Side chains at the interface of a minibinder and an ArsR family regulator

The surface this binder covers is mostly helical and largely nonpolar. It belongs to an ArsR family transcriptional regulator, and combines an alanine- and leucine-rich stretch near the start of the chain with a hydrophobic helix near the end. The 77-residue minibinder lays its second and third helices across it.

Target sequence: MDLSILRDNASRAAALLKSLANEDRLMLLCQLVDGEKTVSELEKLTGIRQPTLSQQLGVLRNEGLVATRREGKWIYYSIASAEAMIMLSALHGVFCGDGTDDGSSAPH

Starting binder: SSKLYRKLLKKVKAKAKEEGGSKLTYAVFLMAAILSMSMFEQERKNGVSKKEAEEVAELFFAILLDAGAKQLRHMQQ

Modelled complex:
């Protein structure tokens, strides 16, 4: 292994982990796994309110984890990183997708 | 290889307990294991021997665990 390639890969992966070590940012990314969404949809789905919502989306965009697409007056966010998509798909049941049989509906 | 992944998952569990045991903590260290398995598979596709690819992936994993732990501790301050 070329040391400079290993260093570059480790730096990118560490930056990704730092960006994903945040409950709000992970929740936002979770909602984008199945497709793009507007800011309004993300607010509804996550409960993250302004200005925090815009701040966290800004962090994700600056890190290259999400991208934007404009359609008329709406701005749509989508996952822009293949690495993030792979990781979030793997984490879905642990962090993102407690929707089917989560602990809140425990067997009586 | 499933043997390498199980080894990394064992370390994920131990490290997550060390760092507080939250869902976020476990998620961060699990992500480190997944990225390290991706590194292992990439090295194998590039013709690196299984043993050498495992060593690279474990070094990569150790670096990511440390970075993740530092980030999690920073957030708690």
């Amino acid at each position: 292994m070329d040391l400079s390639i290993l260093r570059d890969n480790a730096s990118r992966a560490a930056a990704l982990l730092k960006s994903l070590a945040n409950e709000d940012r992970l929740m936002l990314l979770c909602q984008l796994v199945d497709g793009e969404k507007t800011v309004s949809e993300l607010e509804k789905l996550t409960g993250i309110r302004q200005p925090t919502l815009s701040q966290q989306l800004g962090v994700l965009r600056n890190e290259g984890l999400v991208a934007t697409r404009r359609e008329g007056k709406w701005i749509y966010y989508s996952i822009a990183s293949a690495e993030a998509m792979i990781m979030l798909s793997a984490l879905h049941g642990v962090f993102c997708g407690d929707g089917t049989d989560d602990g809140s509906s425990a067997p009586h | 290889s499933s043997k390498l992944y199980r080894k990394l998952l064992k370390k994920v569990k131990a490290k997550a307990k060390e760092e507080g045991g939250s869902k976020l903590t476990y998620a961060v260290f699990l992500m480190a294991a997944i990225l390290s398995m991706s590194m292992f598979e990439q090295e194998r596709k590039n013709g690196v021997s299984k043993k050498e690819a495992e060593e690279v992936a474990e070094l990569f994993f150790a670096i990511l665990l440390d970075a993740g732990a530092k980030q999690l501790r920073h957030m708690q301050q």

All structures and effects on binding described here are computed, not measured. Each variant is built on the running best, initially the starting binder, and compared with it. Residues belong to the binder unless marked as the target's.

The first variant, V56F with I63F, is disfavored by the calculation. On helix 3, V56 rests against target M1 and I63 against target A10. Phenylalanine may be too bulky for one or both sites, but the variant has no reliable pose to inspect.

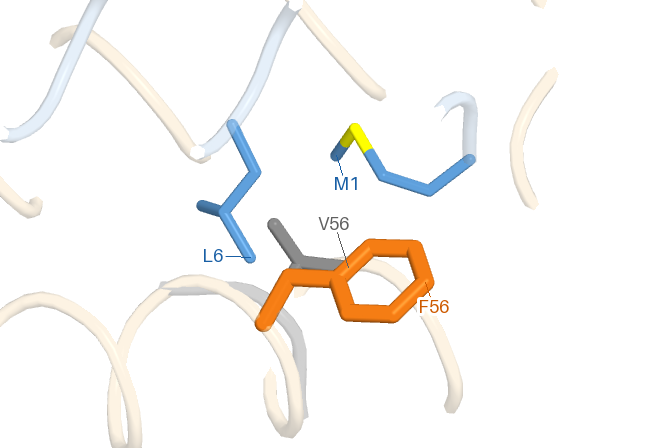
V56F, with the old side chain in gray, the new one in orange, and target M1 and L6 in blue. Each close-up shows one of several predicted models, with close polar atoms joined by dashes; the text counts only contacts that most of the models share.

Pairing I34P with E43A is computed to be strongly unfavorable. Within helix 2, I34 covers target M87 and A90, while E43 meets target M1. The new contacts are uncertain. Proline is a natural suspect because it interrupts helical hydrogen bonding, though neither swap is tested alone.

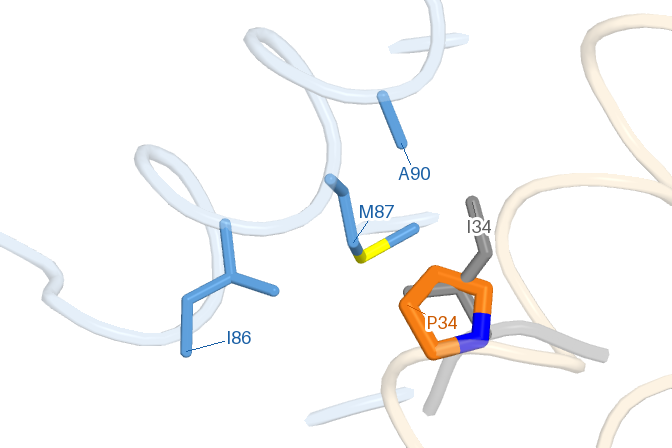
I34P beside target I86, M87 and A90.

S38M and M39F together are strongly favored by the calculation. S38 has no lasting contact, whereas methionine reaches target E83 and I86. Next door on helix 2, phenylalanine keeps target N9 and trades target M1 for L6. The pair probably buries more nonpolar surface, and both swaps enter the running best.

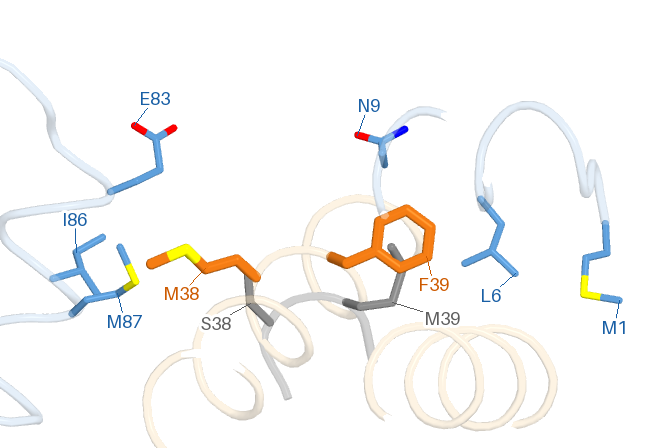
S38M and M39F with target M1, L6, N9, E83, I86 and M87.

L64R, on its own, is computed to be highly unfavorable. This helix 3 leucine lies over target A13 and A14, whose methyl groups offer nothing to offset a buried charge. That likely makes arginine a poor fit, although the variant cannot be placed with confidence.

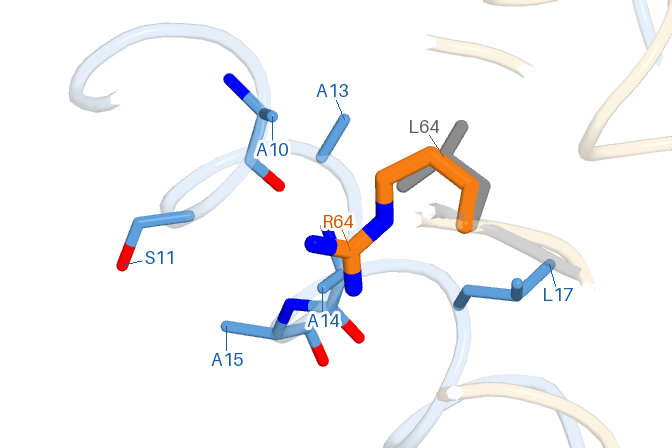
L64R laid onto the earlier design's pose, near target A10, A13, A14 and L17.

The calculation favors the trio M31A, V56N and Q71A. Alanine 31 keeps target M87 and L91 but gives up target L17, L20 and L26. N56 adds target L6 to its contact with target M1, and A71 still meets target K18. Elsewhere, I34 gains target L91, L35 gains target L16, and K23 hydrogen-bonds to the backbone of target F95, while V28 loses target L17. A smaller residue 31 may let its neighbors settle closer, but the credit belongs to the set, and all three carry forward.

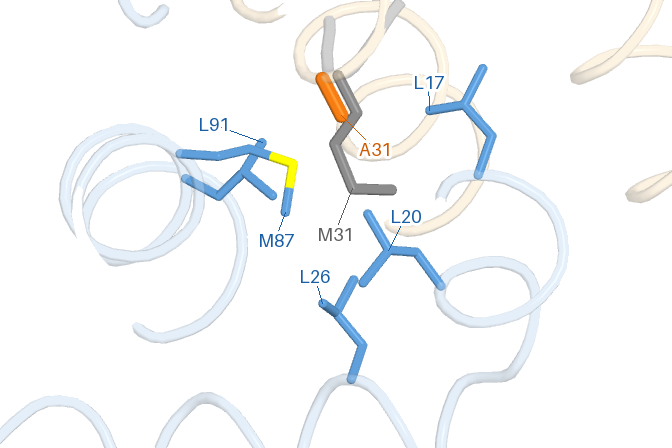
M31A among target L17, L20, L26, M87 and L91.

A31R plus I34M is heavily disfavored by the calculation. A31 and I34 share target M87 and L91, with I34 also on target A90. No dependable pose emerges, but a long, charged arginine would plausibly disrupt this hydrophobic patch.

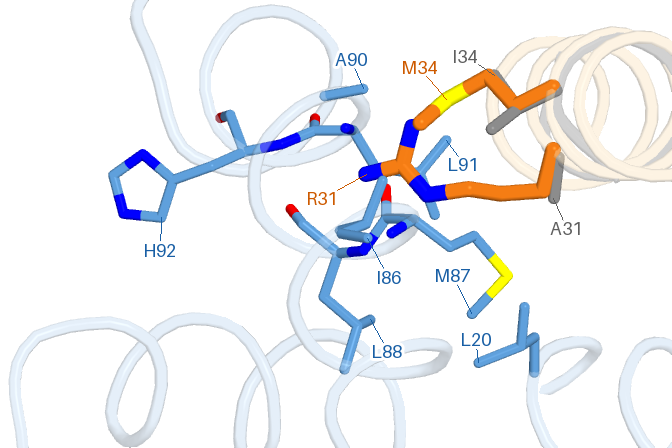
A31R and I34M laid onto the earlier design's pose, with target L20, M87, A90 and L91.

With Y26L and N56E, the computed outcome is about neutral, so neither is kept. Leucine gives up the tyrosine's contacts with target V94 and D102, including a hydrogen bond to the latter's backbone. E56 holds target M1 but loses target L6. These contacts appear dispensable, unless the swaps offset each other.

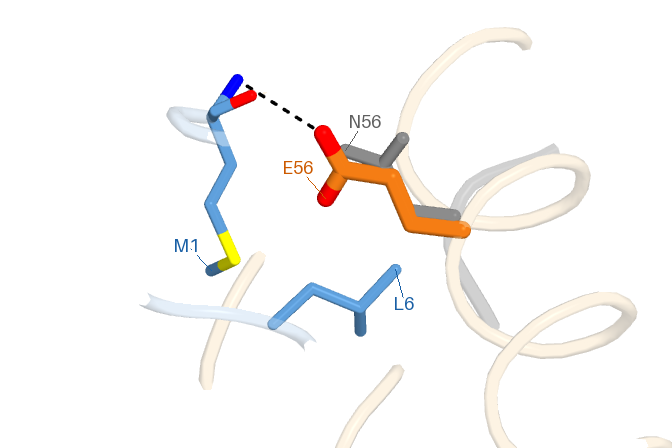
N56E next to target M1 and L6.

Combining Y26N with L30K is computed to be unfavorable. N26 loses target D102 and only grazes target V94, and the hydrogen bond from K23 to target F95 disappears. K30 retains the leucine's partners, target L91 and V94. Added polarity beside this greasy surface may be the cost, but it cannot be pinned on either swap.

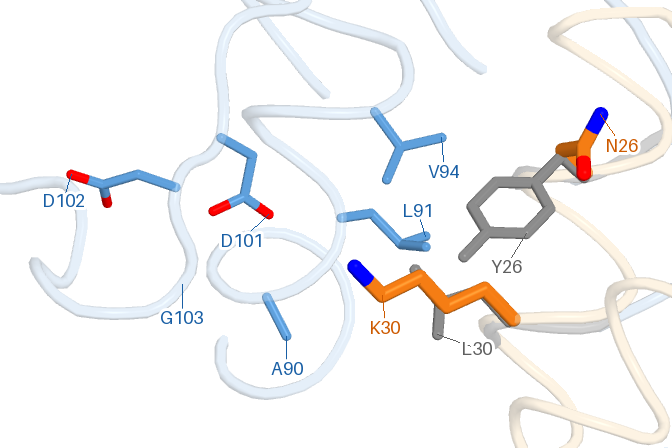
Y26N and L30K near target L91, V94 and D102.

A27T with F60Y makes little difference to the calculation and is set aside. Threonine adds target L26 and L91 to the alanine's contact with target F95. Tyrosine stays on target L6, A10 and A13 but leaves target N9, and N56 loses target M1. Either aromatic ring seems acceptable at position 60.

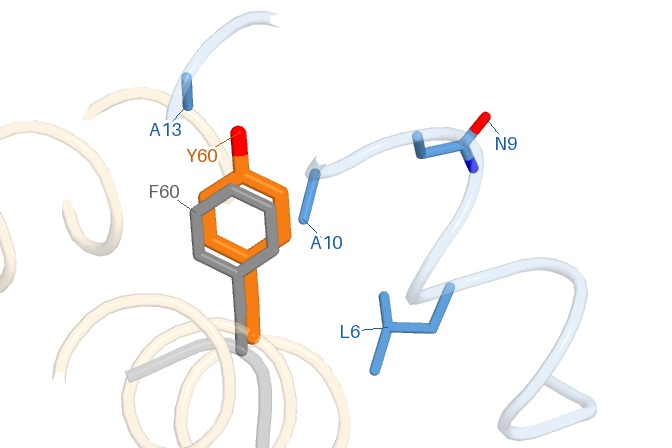
F60Y against target L6, N9, A10 and A13.

The single swap M75E is favored by the calculation. Near the end of helix 3, methionine simply leans on target N22, whereas glutamate hydrogen-bonds to it and also contacts target A21. A carboxylate suits the amide of asparagine, which may explain the gain. Farther away, L35 picks up target E83 and M38 target M87, while K23 loses its hydrogen bond to target F95 and L64 leaves target A10. E75 joins the running best.

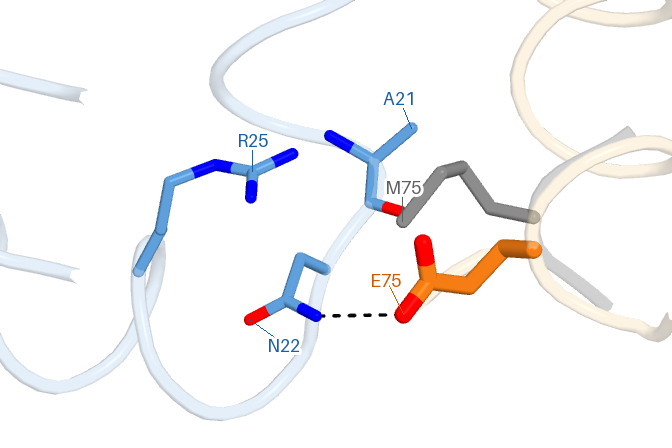
M75E with target A21, N22 and R25.

L30R, G68A and H74E are together computed to be roughly neutral, and the running best stands. R30 still lies along target L91 and V94, perhaps using its hydrocarbon stem, so charge can be tolerated here. A68, like the glycine, only brushes target L17, and E74 hardly reaches target K18 from a position with no stable contact before.

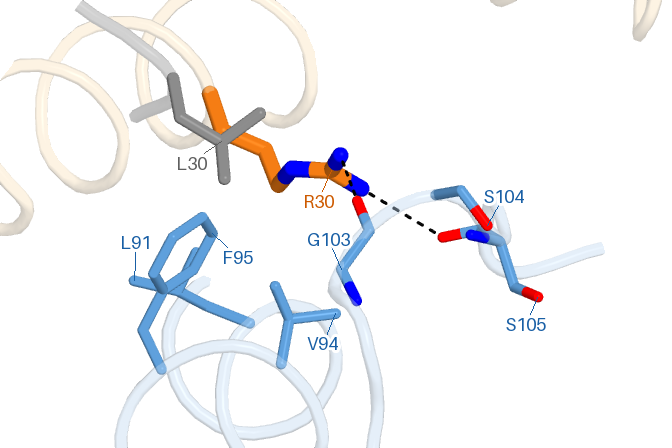
L30R beside target L91, V94 and F95.

The calculation strongly disfavors K23V, F60S and E75T in combination. V23 keeps target F95, but serine abandons the ring's contacts with target N9, A10 and A13 and merely skims target L6. T75 replaces the hydrogen bond to target N22 with one to the backbone of target A21. Losing the ring is a plausible main cause, though the other swaps may contribute.

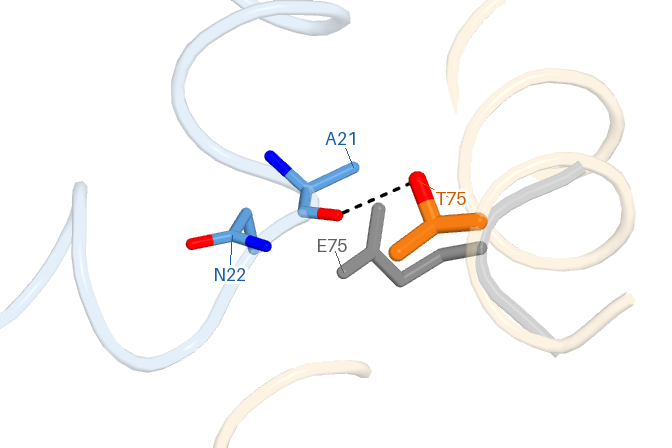
E75T alongside target A21 and N22.

A32Y with I63V is computed to be very unfavorable. A32 makes only glancing contact with target L17, and I63 sits on target A10. Tyrosine might crowd the interface while valine shortens a useful side chain, but without a trustworthy pose this remains conjecture.

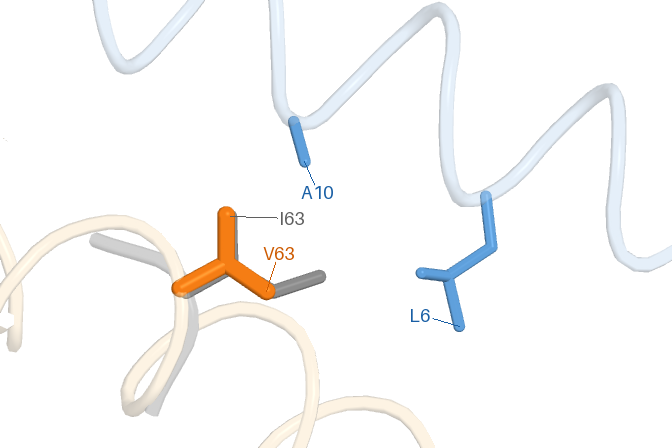
I63V laid onto the earlier design's pose, near target L6 and A10.

A variant carrying I34V and G68H is disfavored by the calculation. Valine, a carbon shorter, keeps target M87 but loses target A90 and L91. Position 68 shifts its faint contact from target L17 to target A21. Despite some gains elsewhere, L35 leaves target E83, M38 leaves target M87, and E52 loses a hydrogen bond to the backbone of target M1. Thinner packing along helix 2 may be responsible.

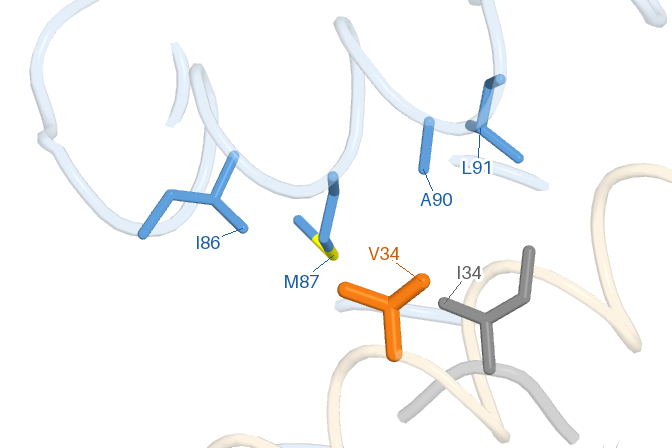
I34V facing target I86, M87, A90 and L91.

For K23F with F39H, the calculation shows no clear preference, and neither is adopted. F23 meets target F95 as lysine does. H39 keeps target L6 but not target N9, while F60 gains target L6 and N56 loses it. Histidine's flat ring may stand in adequately for phenylalanine.

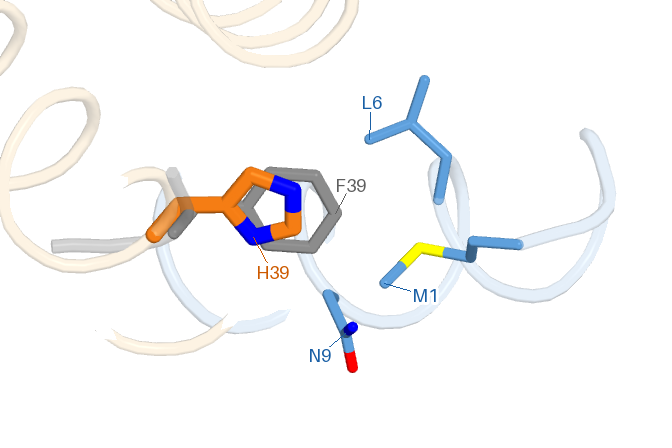
F39H with target M1, L6 and N9.

F60D together with L64M is computed to be sharply unfavorable. Where the ring covers target N9, A10 and A13, aspartate scarcely reaches target L6 and A10. Methionine keeps target A13 and L17 but loses target A14, and L59 slips off target L6. As with serine, a short polar residue at 60 probably leaves the alanine-rich surface poorly covered, though again the swap is not isolated.

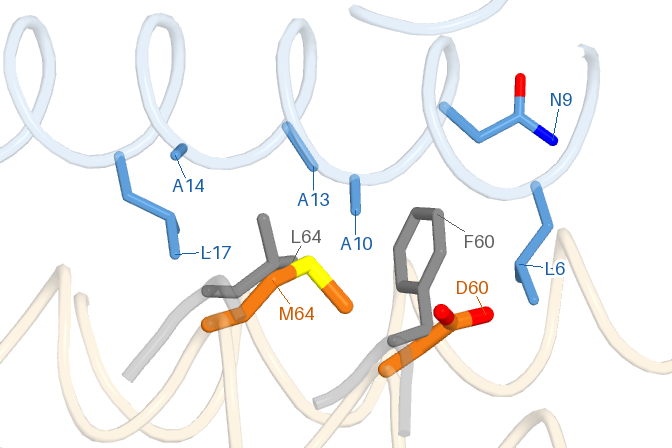
F60D and L64M over target L6, N9, A10, A13, A14 and L17.

The best design overall carries M31A, S38M, M39F, V56N, Q71A and M75E. The calculation strongly favors it over the start, and its interface is predicted with confidence.

Final binder: SSKLYRKLLKKVKAKAKEEGGSKLTYAVFLAAAILSMMFFEQERKNGVSKKEAEENAELFFAILLDAGAKALRHEQQ

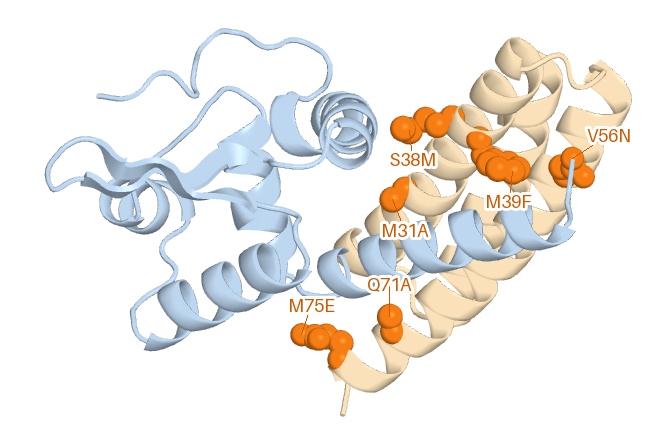
The whole final complex, with the target in pale blue, the binder in pale orange, and side chains that differ from the start as orange spheres.

Against this target, the predictions favor a hydrophobic center with polar contacts at its edges. On helix 2, that means a small residue at 31 beside larger nonpolar I34, L35 and M38, all gathered around target M87, and a ring at 39 against target L6. On helix 3, it means an aromatic residue at 60 and aliphatic I63 and L64 over target A10, A13 and A14, with glutamate at 75 hydrogen-bonding to target N22. Positions 23, 26, 30 and 56 appear more forgiving.

The clearest thing to avoid is arginine at 64. With less certainty, because these swaps come paired with others, the predictions also disfavor arginine at 31, tyrosine at 32, proline or valine at 34, short polar residues at 60, and phenylalanine or valine at 63.